# An antibody Fv against a DUF5659 domain-containing protein

An arginine on one of the target's strands stood out at this site, with hydrophobic side chains of the starting antibody resting against it and an aspartate pairing with its charge. The target was a DUF5659 domain-containing protein from Aphanothecaceae, and the sequence used may represent just one domain.

Target sequence: MTYLKQMSYVELKDGYQTYIFKDNLDPVRYKFFHTSEELNQAIEKARDKGWKVINATKTVNRLNRRTKK

Starting Fv: VH: QVQLVQSGAEVKKPGASVKVSCKASGYSSTNYQIHWVRQAPGQGLEWMGYINPNDGSTKYHQNFKDRVTMTRDTSISTAYMELSRLRSDDTAVYYCARRDIDPELGIQKWYWGQGTTVTVSS VL: DIVMSQSPSSLSASVGDRVTITCKSSQSDVDPDGLRVVFAWYQQKPGKSPKLLIYWNRRRASGVPDRFSGSGSGTDFTLTISSLQPEDFATYYCQQEGDEYTFGQGTKLEIK

Predicted complex (target, then binder):
């Protein structure tokens, strides 16, 4: 079984929503962090494991502006 | 953009098998799954399973595990769902649905086929 | 087997109303690493394929009006329509995206 391990996160008003892609995109898992300190610790752990870490905040915000009505 | 076109309606007798096709067109992503979901008349959505087209691996719901086979032909961008030993309560609309994940965009998209009506009757 | 229970099974509301639909999972969603499964919400109109509204608990799908929002955590999730419009009459389904992609039984929303 082959899979990609990646962590993606989005900055929100009240914290950080993170998503983990453990096994061929399924299942997606999540965890919410209230502070940047908690997020940075999670990022460091992910990078120590060799995971790709992606900040998706700008992309998601740009897509949201295109779809607002 | 991505469109899923399913094969036409089928009428089958109990004990037969049906094979529904789902052909994708439009831009291809490497990070996607093809799911199969059915809906009996007047009922809710029932997830049957998925296939990962890149390696052909599958996951089936326990209720279908012994009767369903999901396959794909990547050369024609087509997925298949075959359900065997049909019974009258397999009468339903069968949908294929493509789940795309883009980690760089931080988004998930679902594209649904138009559905295929399968009627199982004596 | 996991069961996704929606509440209410049906409701009738007027244009402009705030509508709330809830979904409960029969099982805990937390894995050993402290990570949780995600949830989605779908709209389906008669004779049509389902349409994704909300995925990954709270992320609105492309083209979905901002009157639709998702909330909740753990085993309890909510879809809210902040100001009901005539085009919102439909059946709504929650779905867990875990080891299996189990749907709730549906909530039929009728608009007066």

All structures and outcomes described here were computed from a structural model and remain unverified predictions. Numbering is sequential along each chain and follows no antibody scheme. Binder residues carry the label VH or VL, and unlabelled residues belong to the target. Each variant was compared with the baseline, the best design up to that point.

## 1. VL Arg59Asp

With VL Arg59Asp in place, the binder was predicted to bind the target worse. The CDR-L2 arginine had rested against target Tyr19 and Val60, whereas the aspartate variant could not be placed with confidence. A short, charged side chain may have suited this nonpolar patch poorly, but no reliable contacts were available to confirm it. The starting design remained the baseline.

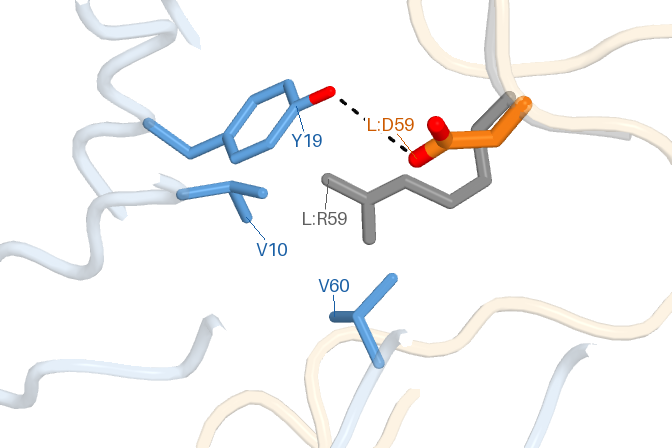
VL Arg59Asp, with the old side chain in gray, the new one in orange, and target Val10, Tyr19 and Val60 in blue. Here and below, any dashes link polar atoms that lie close in one sampled model; a bond that most other predictions lack is treated as absent in the text.

## 2. VH Gln108Glu / VL Leu35Phe / VL Val37Pro

Once VH Gln108Glu / VL Leu35Phe / VL Val37Pro were made, the binder was expected to grip the target far more tightly than the baseline did. In CDR-L1, VL Leu35 had lain against target Ile20, Arg29 and Lys31. Phenylalanine kept these partners, reached Thr18 and Tyr30, and added a backbone hydrogen bond to Arg29. The proline rested on Arg29 as valine had, while the CDR-H3 glutamate only grazed Val28, where glutamine had made no lasting contact.

Elsewhere, VL Asp29 gained a salt bridge and a backbone hydrogen bond to Arg29, and VH Gln33 bonded to the Leu25 backbone. Losses included the VL Asp99 salt bridge to Arg29. The broader ring and a loop stiffened by proline may both have helped, but no edit was tested alone. All three were carried forward.

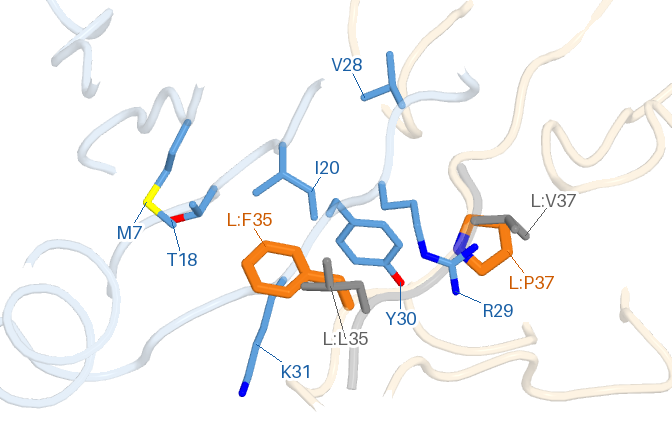
VL Leu35Phe / VL Val37Pro, with target residues including Thr18, Ile20, Arg29, Tyr30 and Lys31.

## 3. VL Arg36Tyr

After VL Arg36Tyr, the complex was predicted to form less readily. Both residues packed against target Tyr30 and made a main-chain hydrogen bond with it. The differences lay nearby: VL Asp31 lost its salt bridge to Arg29, VL Asp33 its backbone bond to Lys31, and VL Phe35 its contact with Thr18, although VL Asp99 regained Arg29. The cost may therefore have come from a disturbance of CDR-L1 as a whole. The edit was dropped.

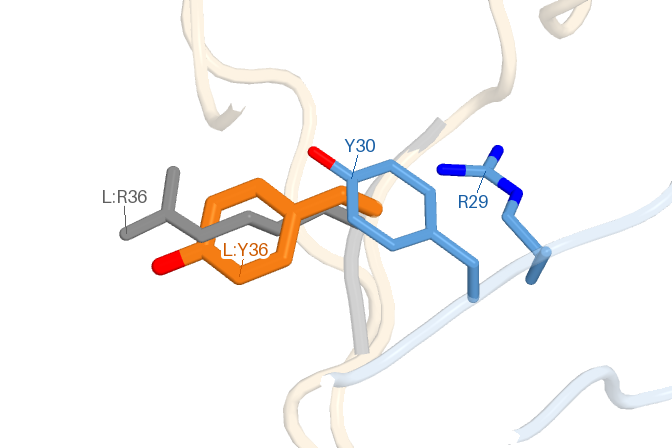
VL Arg36Tyr beside target Arg29 and Tyr30.

## 4. VL Val38Lys

With VL Val38Lys in place, predicted binding was far worse. The CDR-L1 valine had nestled among target Tyr19, Val28 and Tyr30, and lysine kept only Val28. VH Gln33 and VH Arg99 also lost their hydrogen bonds to the Leu25 backbone, and gains such as VL Phe35 reaching Phe33 did not compensate. A long, charged side chain probably fitted badly where a compact hydrophobic one had been sheltered from water. Valine stayed.

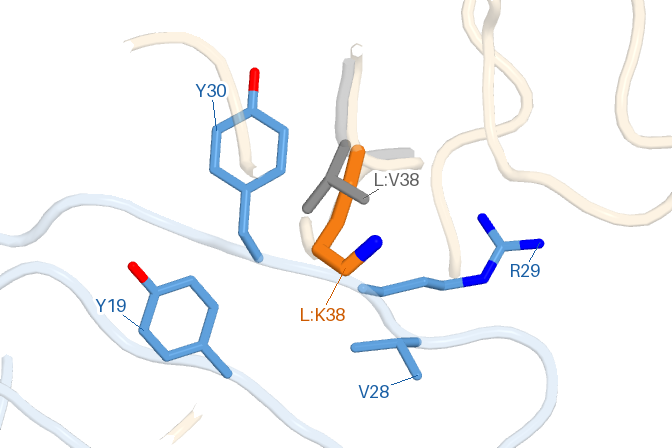
VL Val38Lys among target Tyr19, Val28, Arg29 and Tyr30.

## 5. VL Gly34Ile

Once VL Gly34Ile was made, the modelled grip was far looser than the baseline's. Glycine had only brushed target Tyr30 and Lys31, and isoleucine made similarly faint contact with Val28 and Arg29. However, the binder shifted on the target. VL Asp29 lost its backbone bond to Arg29, and VH Gln33 exchanged its bond to Leu25 for bonds to Asn24 and Asp26. Glycine permits turns that a β-branched residue resists, so its likely role was to shape CDR-L1. It was retained.

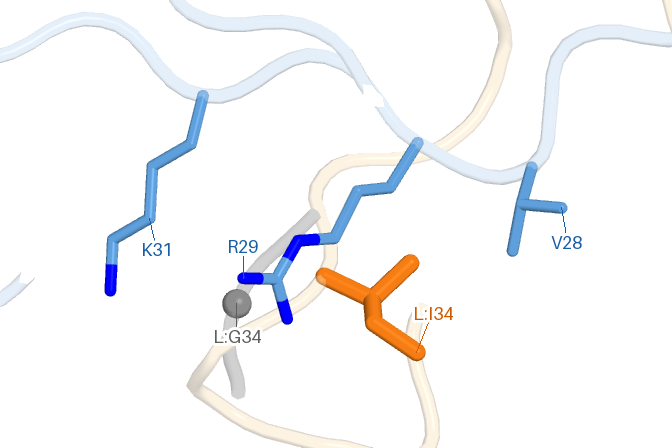
VL Gly34Ile near target Val28, Arg29 and Lys31.

## 6. VL Asp29Glu

After VL Asp29Glu, the complex was expected to form about as readily as before. The longer acid preserved both the salt bridge and the backbone hydrogen bond to target Arg29. Around that arginine, VL Asp99 replaced VL Asp31 as a charge partner, and VL Phe35 lost its backbone bond. The site seemed to accept more than one arrangement of acids, and the baseline was unchanged.

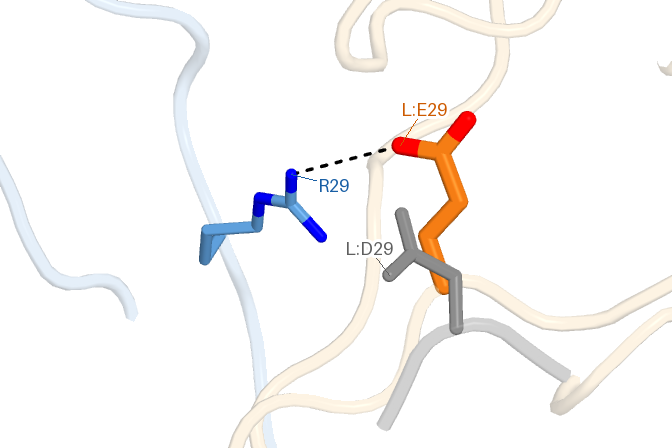
VL Asp29Glu beside target Arg29.

## 7. VL Glu97Gln

With VL Glu97Gln in place, the binder was predicted to bind about equally well. Acid and amide alike only skimmed target Pro27 and Val28 from CDR-L3. The charge had no salt-bridge partner on the target, which may explain why removing it mattered little. The edit was not kept.

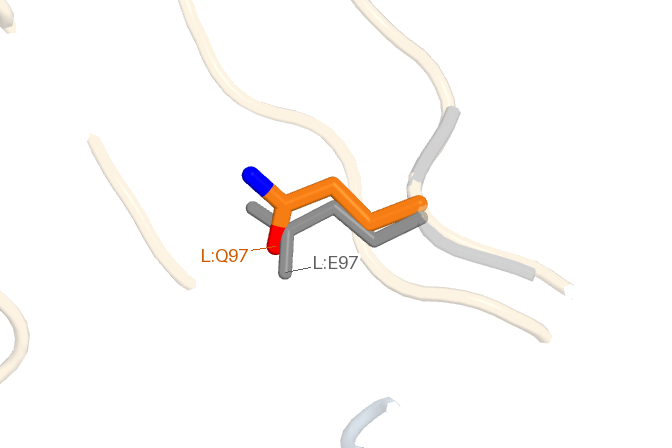
VL Glu97Gln, with no target residue close enough to be drawn.

## 8. VH Ile101Gln / VH Glu104Leu / VL Asp29Glu

Once VH Ile101Gln / VH Glu104Leu / VL Asp29Glu were made, the computed grip was about as tight as the baseline's. At VH position 101, packing against target Phe21 gave way to hydrogen bonds with the backbone of Asn24 and Asp26. VH Glu104 had paired with Lys52 and leaned on Ile54, whereas leucine hardly reached Gln6 and Ile54. VL Glu29 again held Arg29. New polar contacts may have offset the losses, but the two VH edits were never separated. None was carried forward.

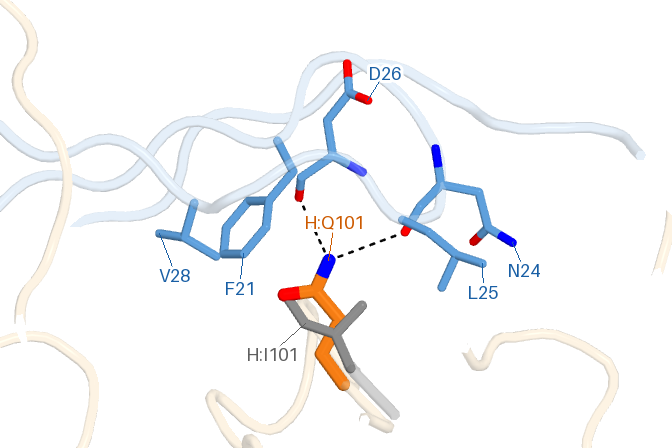
VH Ile101Gln with target Phe21, Asn24, Leu25, Asp26 and Val28.

## 9. VH Gly106Met

After VH Gly106Met, the complex was predicted to form more readily. This CDR-H3 glycine had made no consistent contact with the target. Methionine reached Tyr19 on a strand, Ala56 in a loop, and Thr59 and Val60 on a helix, while VL Arg59 regained its contact with Val60. The flexible, nonpolar side chain probably filled unused space between strand and helix, outweighing losses such as VH Pro103 against Gln6. This variant became the baseline.

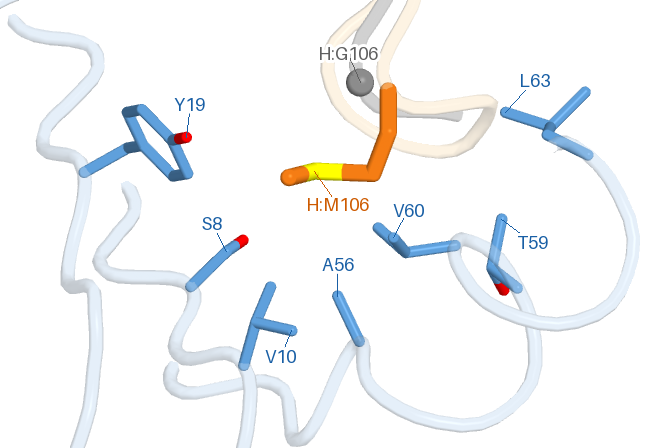
VH Gly106Met with target residues including Tyr19, Ala56, Thr59 and Val60.

## 10. VH Arg99Phe / VH Pro103Ile / VL Arg36Phe

With VH Arg99Phe / VH Pro103Ile / VL Arg36Phe in place, the binder was expected to bind worse. VH Arg99 had donated a hydrogen bond to the backbone of target Leu25, which a phenylalanine side chain cannot do, and the ring found no stable partner. VH Ile103 kept Phe21 and added Tyr3, although VH Ile101 lost Phe21. VL Phe36 retained the main-chain bond to Tyr30 but no longer packed against it. Losing the VH arginine's bond was a plausible cause, though the combined edits left this unresolved. All three were dropped.

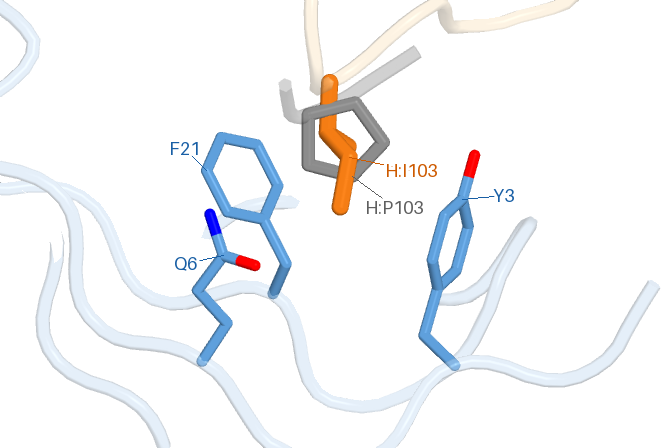
VH Pro103Ile with target Tyr3, Gln6 and Phe21.

## 11. VL Asp29Asn

Once VL Asp29Asn was made, the binder was predicted to grip about as tightly as the baseline did. The neutral amide gave up the salt bridge to target Arg29, but the backbone hydrogen bond survived. Together with the glutamate variant, this suggested that neither charge nor exact length was critical here. Aspartate stayed.

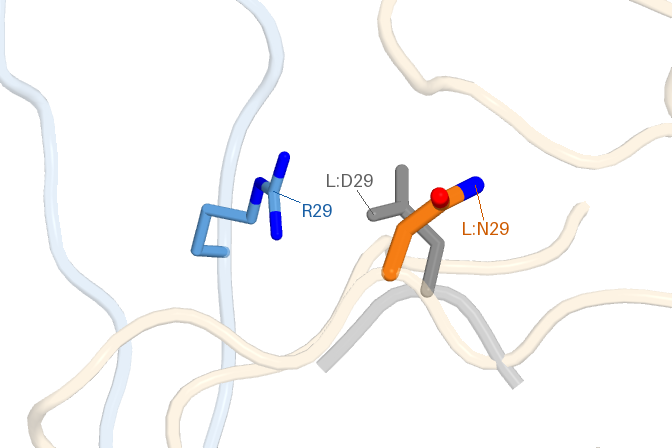
VL Asp29Asn beside target Arg29.

## 12. VL Arg59Leu

After VL Arg59Leu, the complex was computed to form more readily. Leucine lay against target Val60, as arginine had. Nearby, VL Val38 regained Tyr19, VL Trp56 made a backbone hydrogen bond to it, and VL Arg58 met Leu12, while VL Phe35 lost Thr18. Since aspartate had fared worse than arginine at this position, the patch seemed to prefer an uncharged, hydrophobic partner, perhaps because it let CDR-L2 settle closer. The edit joined the baseline.

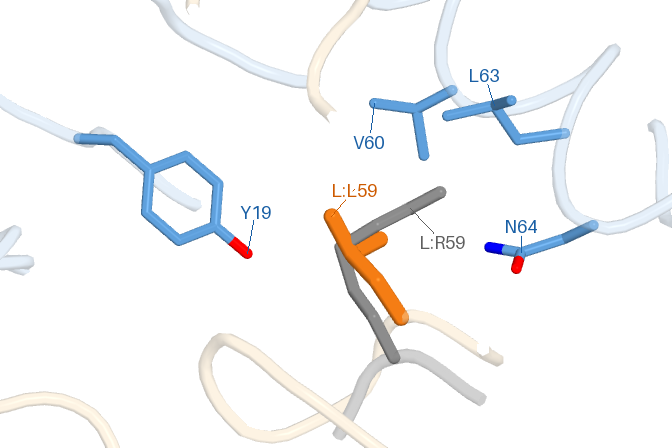
VL Arg59Leu with target Tyr19, Val60, Leu63 and Asn64.

## 13. VH Leu105Ala

With VH Leu105Ala in place, predicted binding was about the same. Leucine had made only glancing contact with Thr59 and Leu63 on the target helix, and alanine did likewise. The larger side chain apparently contributed little. The edit was not adopted.

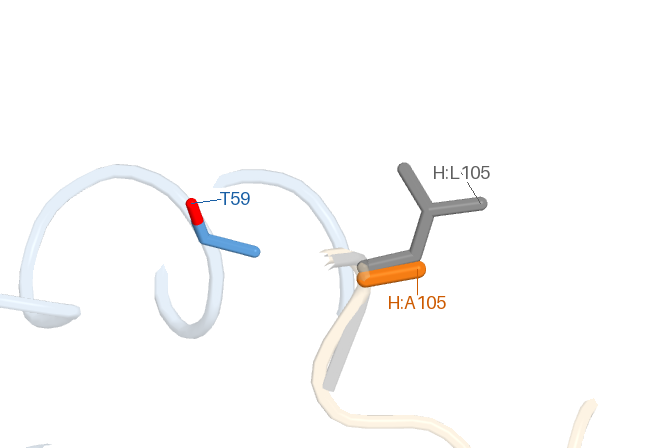
VH Leu105Ala near target Thr59.

## 14. VH Asn52Tyr

Once VH Asn52Tyr was made, the expected grip roughly matched the baseline's. Both side chains rested on target Leu25 from CDR-H2. The ring found no further partner, so its extra surface seemed to go unused. Asparagine stayed.

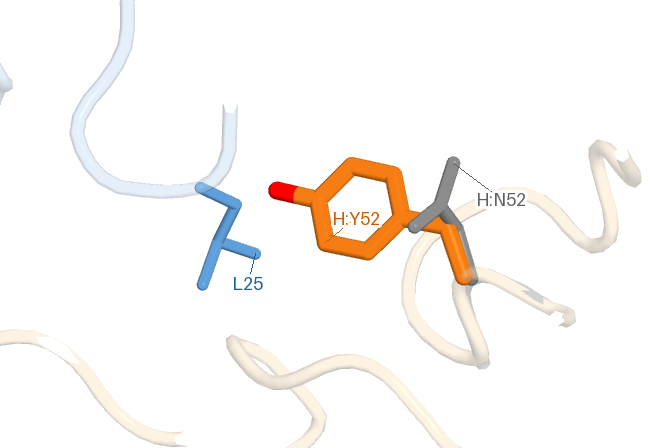
VH Asn52Tyr beside target Leu25.

## 15. VL Arg36Phe

After VL Arg36Phe alone, the complex was predicted to form about as readily as before. The main-chain bond and packing with target Tyr30 both persisted. VL Asp31 and VL Asp99 gained salt bridges to Lys22 and Arg29 respectively, while VL Asp33 and VL Phe35 lost backbone bonds and VL Val38 lost Tyr19. This hinted that the VH edits had caused the setback in variant 10, though the baseline had since changed. The contacts did not clearly explain why phenylalanine was tolerated when tyrosine had not been. Arginine was retained.

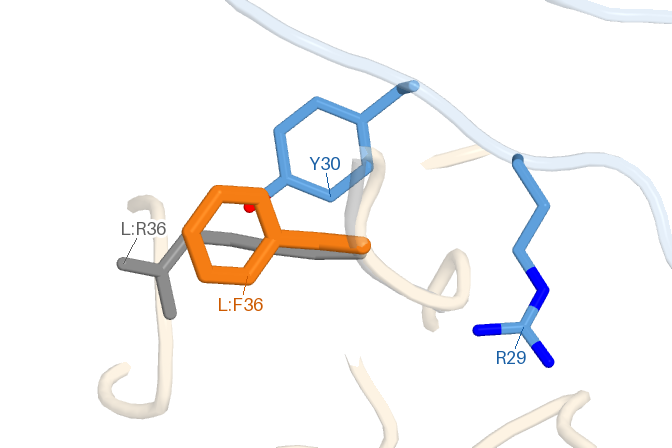
VL Arg36Phe beside target Arg29 and Tyr30.

## The resulting design

The best design was variant 12, which carried VH Gly106Met / VH Gln108Glu / VL Leu35Phe / VL Val37Pro / VL Arg59Leu. It was predicted to bind far better than the starting Fv, and its interface was modelled with confidence.

Final Fv: VH: QVQLVQSGAEVKKPGASVKVSCKASGYSSTNYQIHWVRQAPGQGLEWMGYINPNDGSTKYHQNFKDRVTMTRDTSISTAYMELSRLRSDDTAVYYCARRDIDPELMIEKWYWGQGTTVTVSS VL: DIVMSQSPSSLSASVGDRVTITCKSSQSDVDPDGFRPVFAWYQQKPGKSPKLLIYWNRLRASGVPDRFSGSGSGTDFTLTISSLQPEDFATYYCQQEGDEYTFGQGTKLEIK

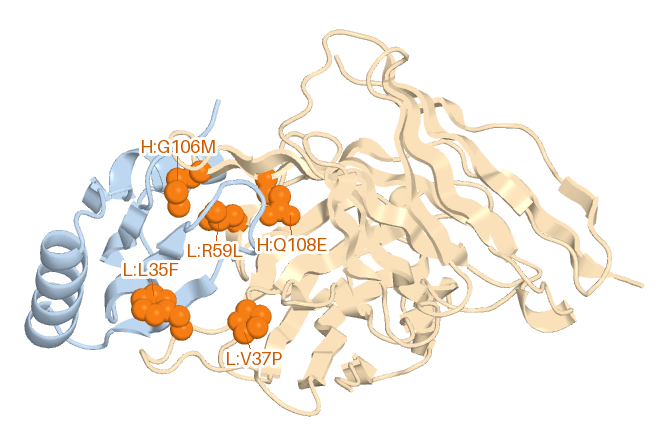
The whole final complex, with the target in pale blue, the binder in pale orange, and side chains that differ from the start as orange spheres.

## What the predictions favored

Along the target strand from Arg29 to Lys31, the predictions favored a closely fitted CDR-L1. VL Phe35 and VL Pro37, introduced together with VH Glu108, supplied packing, and the main chain of VL Arg36 bonded to Tyr30. Acids in the loop met the target's basic residues, although the charge at VL position 29 was dispensable.

Around target Tyr19, Val28 and Val60, they favored hydrophobic side chains: compact VL Val38, long VH Met106 and aliphatic VL Leu59, alongside the unedited VL Trp56. At the target's Leu25 loop, the best design kept the hydrogen-bond donors VH Gln33 and VH Arg99, with VH Ile101 and VH Pro103 covering nearby Phe21.

The predictions argued against lysine at VL position 38, aspartate at VL position 59, tyrosine at VL position 36, and a bulky, branched replacement for VL Gly34. Less certainly, they also discouraged replacing VH Arg99 with phenylalanine. The edits tried at VL Glu97, VH Asn52 and VH Leu105 made little predicted difference.